Side-chain changes in a minibinder against a BACON domain-containing protein

The surface this binder covers is a patch of β-strands and adjoining loops on its target, a BACON domain-containing protein. The binder is a helical chain of 78 residues. All structures and binding outcomes here are computed, not measured.

Target sequence: MTQRTILTTLLLVSFGLATFAQGKNVTVKITDLEKVTTTVQNASSSSSSSCGTSDFPVYQGTETLDVDIADLTWISVRHDLSPSDPNYIKLELTFKNGTTGIYEMVRYIRFTGKTEEGNFAIQVKDINTIEIVP

Starting binder: SREEEFRELMRALVLQLIALKKFNRSPGDKRAQKVLRGIYDLLAKYGKSPAVIGEQFIKDEADYRYWLEAAAIYLASQ

Every change is made in the binder, and target residues are labelled as such. Each variant is compared with its parent, the best design so far.

1. Q: A19Q and L42M alter helices 1 and 2 of the starting binder, which has no reliable pose to show contacts. Is this variant predicted to outperform its parent? A: No, it underperforms. It also lacks a settled pose, so contacts cannot explain the decline.

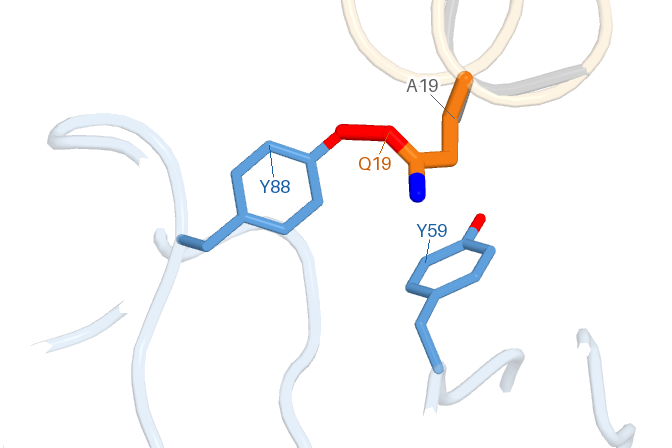
A19Q near target Y59 and Y88, with the old binder overlaid on the new pose (old side chain gray, new orange, target residues blue). Each close-up shows one of several predicted models, with close polar atoms joined by dashes; the text goes by what most predictions agree on, which may be fewer bonds.

2. Q: F23, in helix 1, has no dependable contacts to inspect. Is F23H a gain-of-affinity change? A: Yes, predicted affinity improves. The binder now takes a defined position, with H23 against target Y59 and T62. A smaller, more polar ring may suit these hydroxyl-bearing neighbours. This variant becomes the parent.

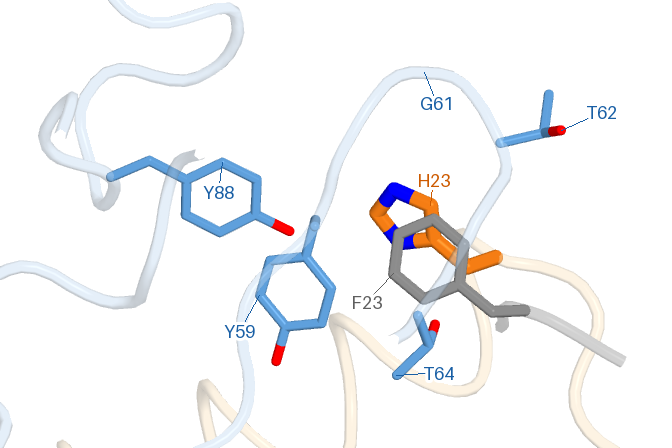
F23H among target Y59, G61, T62, T64 and Y88.

3. Q: In helix 1, Q16 rests on target V106 and I109, and H23 on target Y59 and T62. Is Q16L with H23R positive, negative or null for affinity? A: Strongly negative, by prediction. The pose becomes uncertain. Losing an amide or replacing a ring with a long cation could be responsible.

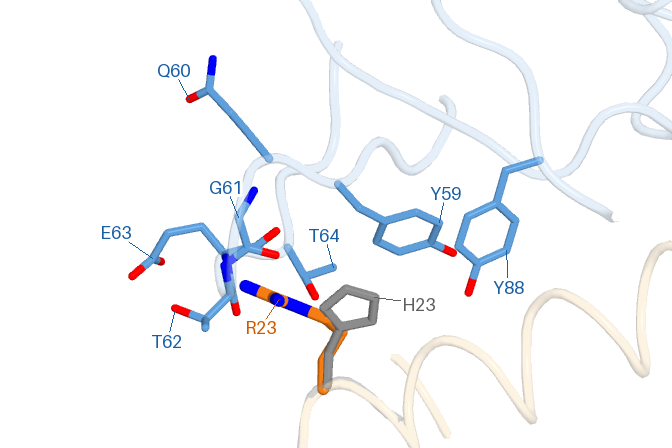
H23R overlaid on the parent's pose, near target Y59, G61, T62 and Y88.

4. Q: Q16Y alone puts a ring where glutamine meets target V106 and I109. Does it outperform the parent? A: No, it is predicted to bind far less well. No clear pose remains, perhaps because rigid, bulky tyrosine cannot fit where a flexible chain does.

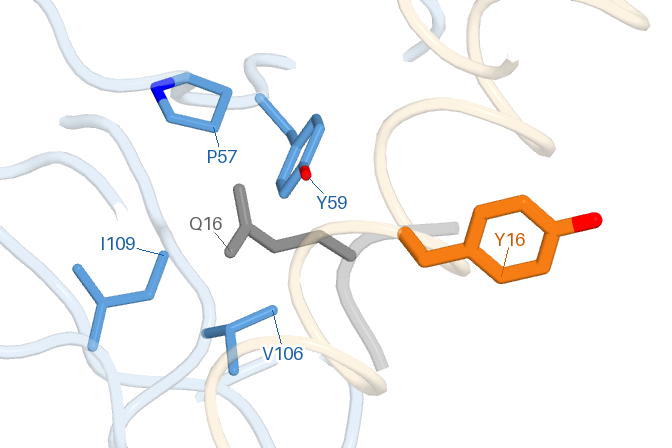
Q16Y overlaid on the parent's pose, beside target P57, Y59, V106 and I109.

5. Q: In helix 1, L9 leans on target R110 and K22 forms a salt bridge with target D85. Do L9H and K22F raise affinity? A: No, predicted affinity falls sharply, and the binder cannot be placed reliably. Phenylalanine cannot keep the charge pair, and histidine may pack less well than leucine, but their effects are not separated.

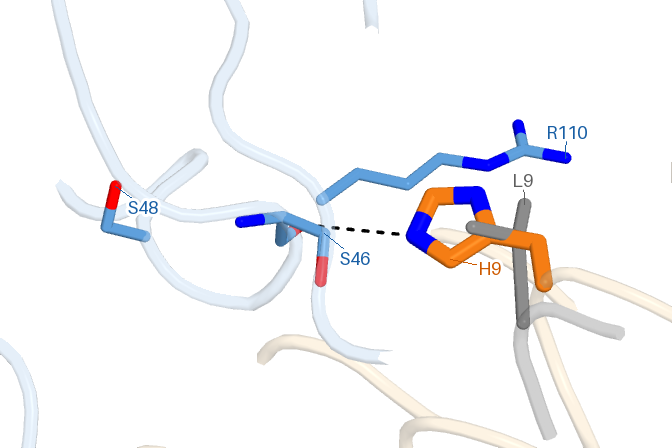
L9H with target S46, S48 and R110.

6. Q: Helix 1 brings A12 against target Y108, and A19 against target Y59 and Y88. How do A12P and A19M rate together? A: Negative for predicted affinity, with no trustworthy pose. Proline may distort the helix, while methionine may crowd the tyrosines.

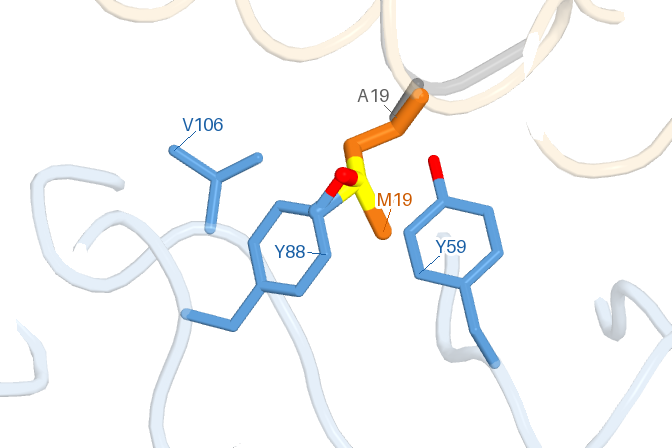
A19M with target Y59, Y88 and V106.

7. Q: In helix 1, L13 grazes target S47 and S49, and L20 just reaches target T64. Does a variant with L13K and L20M beat the parent? A: No, its modelled binding is much poorer and its placement unclear. Such faint contacts do not explain so large a loss.

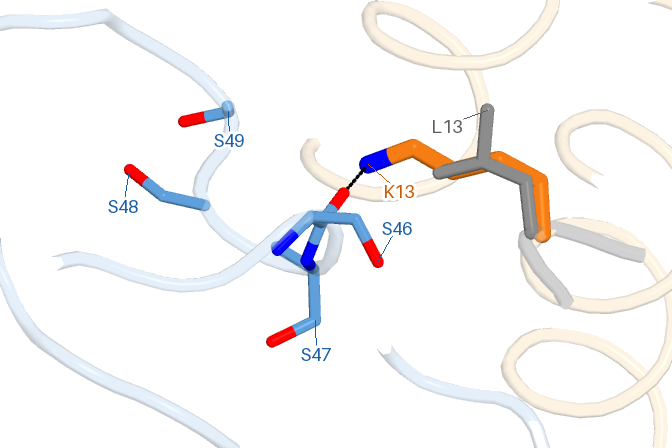
L13K beside target S46, S47, S48 and S49.

8. Q: L15, in helix 1, nestles against target N87, V106 and Y108. Is L15A a gain-of-affinity change? A: No, it reduces predicted affinity, and the pose is no longer secure. Alanine's methyl group is probably too small to cover this largely nonpolar patch.

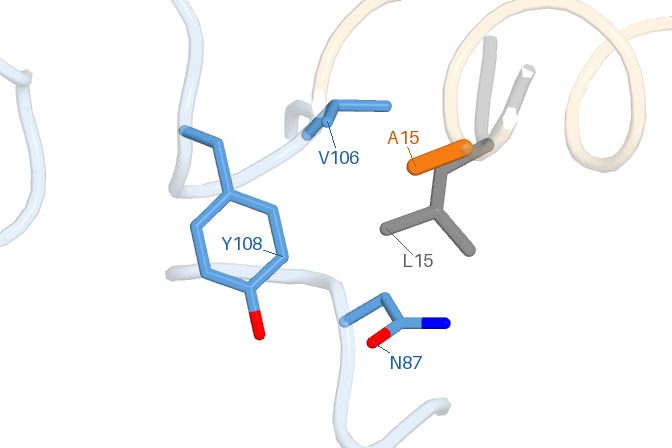
L15A with target N87, V106 and Y108.

9. Q: E5, in helix 1, pairs with target R110, while L42, in helix 2, has no consistent target partner. Is E5K with L42H positive, negative or null? A: Strongly negative for expected affinity, leaving no convincing pose. Lysine could repel the arginine, or histidine could disturb the binder's own packing.

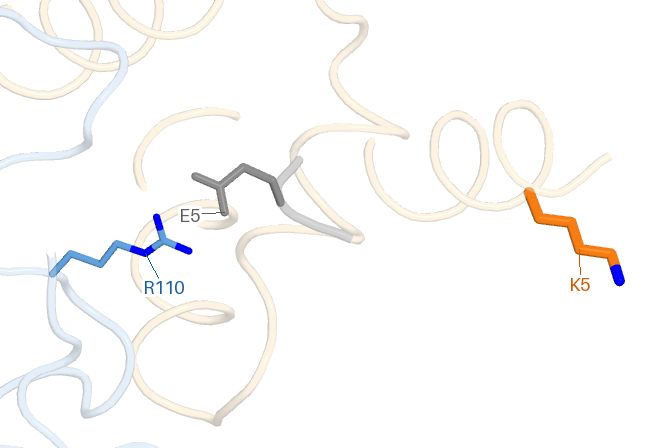
E5K overlaid on the parent's pose, near target R110.

10. Q: Q78, the binder's last residue, makes no lasting contact with the target. Does Q78K outperform the parent? A: No, predicted performance is on par, and the change is not kept. Lysine finds no steady partner either, which probably explains the tie. Elsewhere, binder E8 loses its hydrogen bond and packing with target Q123, at no evident cost.

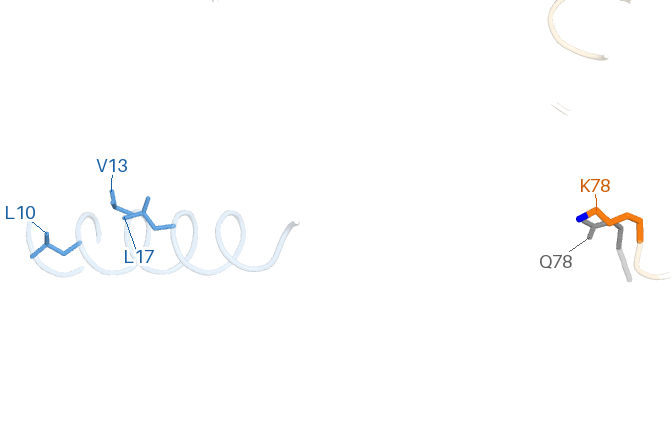
Q78K with target L10, V13 and L17.

11. Q: L13 brushes target S47 and S49, and R25, in the loop after helix 1, skims target E63 and T64. Do L13I and R25K raise affinity? A: Yes, predicted affinity improves, and both carry forward. I13 packs against target S48, while K25 lightly touches target T64. The binder shifts: E5 loses its bridge to target R110, and Q16 leaves target V106 and I109. A closer fit to the serine loop may help, though neither change can be credited alone.

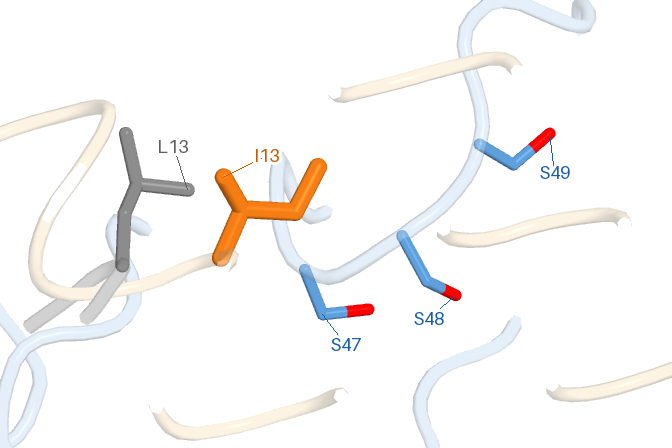
L13I beside target S47, S48 and S49.

12. Q: Q16 now hydrogen-bonds to target Y59, which H23 also lies against. How do Q16M and H23R rate together? A: Null for predicted affinity, so the parent stays. M16 contacts target S47, P57 and I109. R23 meets target Y59 and T62, hydrogen-bonds to the target G61 backbone and pairs with target E104. As the pose moves, binder L20 and R31 engage target T64, and binder K34 replaces R31 in bridging to target D66. The gains and losses apparently cancel.

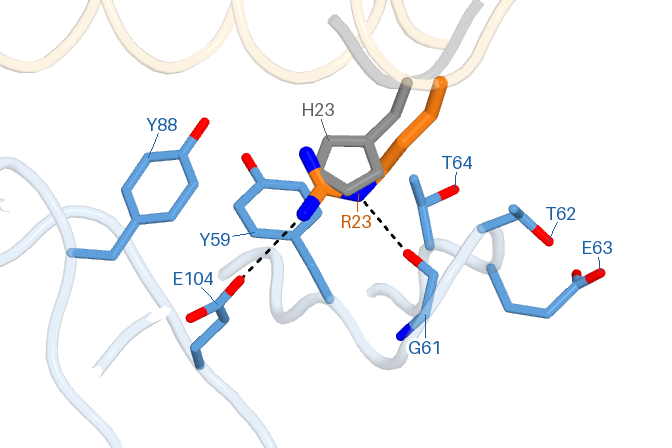
H23R with target Y59, G61, T62, Y88 and E104.

13. Q: L15 still covers target N87, V106 and Y108, and K22 still pairs with target D85. Does L15A with K22R beat the parent? A: No, computed binding is far worse, without a dependable pose. L15A already hurts alone in an earlier parent. Arginine keeps the charge, and whether its shape adds a penalty is unresolved.

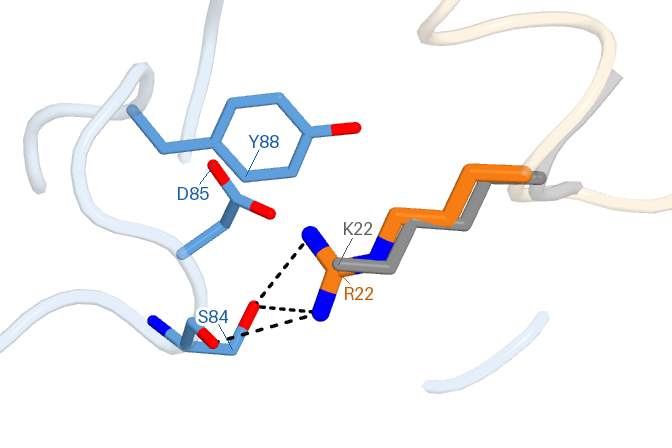
K22R near target S84, D85 and Y88.

14. Q: H23 rests on target Y59. Is H23R alone a gain-of-affinity change? A: No, it lowers predicted affinity. Arginine again reaches target Y59, T62, E104 and the G61 backbone. In the shifted pose, binder L20 and R31 engage target T64, but R31 loses its bridge to target D66. The added contacts may not repay that loss and the cost of ordering a flexible chain. Comparison with variant 12 suggests that Q16M offsets the penalty there.

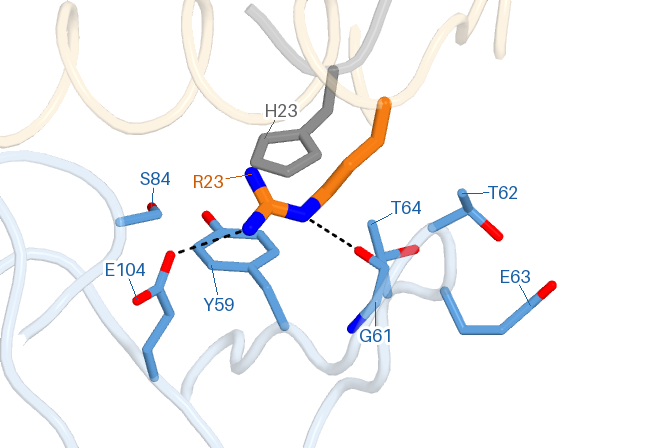
H23R among target Y59, G61, T62, T64 and E104.

15. Q: In helix 2, A32 has no regular target contact, while K34 lies on target S48 and forms a salt bridge with target D55. Is A32V with K34Q positive, negative or null? A: Strongly positive for predicted affinity, and both are kept. Yet V32 finds no steady partner, and Q34 only grazes target S48. The benefit may come from a shift in pose: L20 now packs against target Y59, and H23 gains packing and a hydrogen bond with target Y88, although R31 leaves target T64. Which change drives this is unknown.

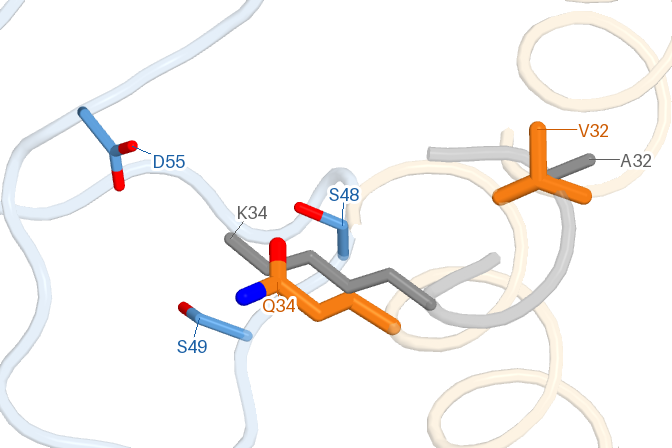
K34Q and A32V with target S48, S49 and D55.

16. Q: A12 sits against target Y108, and L15 against target N87, V106 and Y108. Does A12R with L15I outperform the parent? A: No, it is predicted to underperform badly. R12 retains target Y108 and hydrogen-bonds to target Q123, but I15 holds only target N87. The binder moves, separating L9 from target R110 and R11 from target Y108. Q16 gains target V106 but loses its hydrogen bond to target Y59. Arginine's bulk or isoleucine's branching near the backbone may unseat the helix.

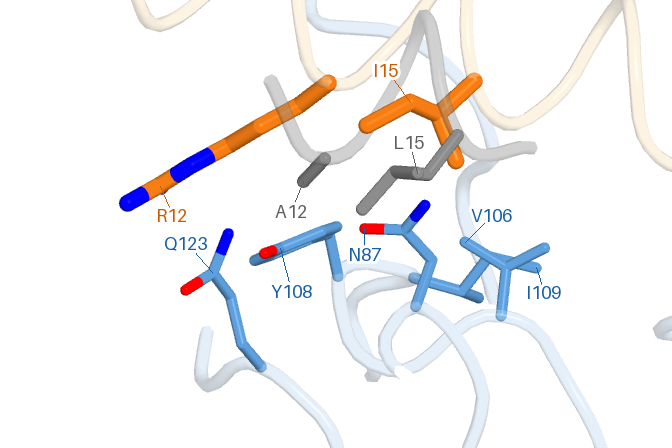
L15I and A12R with target N87, V106, Y108, I109 and Q123.

17. Q: Q16 lies along target S47, P57 and I109 and hydrogen-bonds to target Y59. Is Q16N a gain-of-affinity change? A: No, predicted affinity drops steeply. N16 hydrogen-bonds to target Y59 and the S47 backbone but loses glutamine's packing. Binder A12 and R31 gain packing with target I109 and D66, respectively, while L20 parts from target Y59 and H23 from target Y88. Asparagine, one methylene shorter, probably cannot both bond and fill the space.

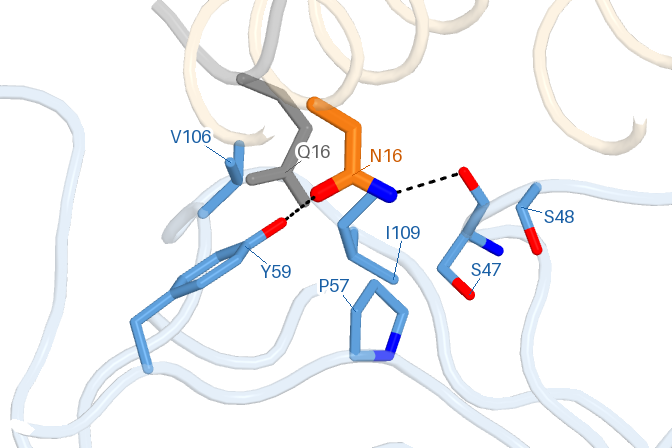
Q16N with target S47, P57, Y59 and I109.

The best design is variant 15, which carries L13I, F23H, R25K, A32V and K34Q. It has a confidently modelled interface and is predicted to bind far better than the start.

Final binder: SREEEFRELMRAIVLQLIALKKHNKSPGDKRVQQVLRGIYDLLAKYGKSPAVIGEQFIKDEADYRYWLEAAAIYLASQ

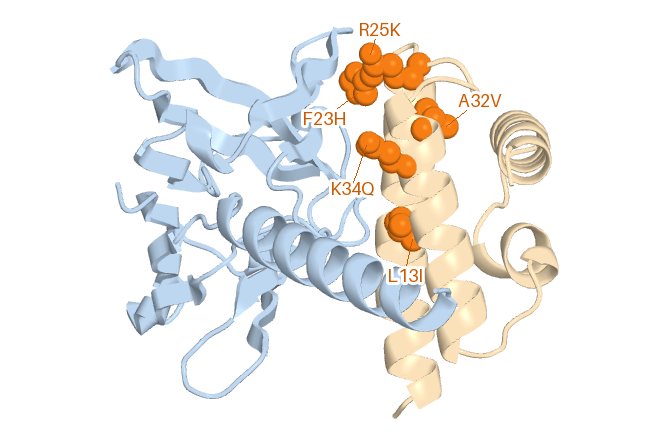
The final complex, with the target pale blue, the binder pale orange and side chains that differ from the start as orange spheres.

The predictions favor an interface carried by helix 1, with small A12 and A19 against the target's tyrosines and leucine at 15 over target N87, V106 and Y108. Position 16 suits a long, flexible chain: glutamine both packs and hydrogen-bonds, and methionine is tolerated alongside H23R. Position 23 suits histidine, whose polar ring meets target Y59, Y88 and the G61 backbone. Binder L20 adds packing against target Y59.

Around this core, complementary charges pair E8 with target R110, K22 with target D85, and R31 with target D55 and D66. Binder I13 with K25, and V32 with Q34, are favored as pairs. The predictions discourage alanine at 15, tyrosine or asparagine at 16, and arginine alone at 23, despite its extra contacts. Less directly, the paired changes argue against proline or bulk at 12 and larger side chains at 19.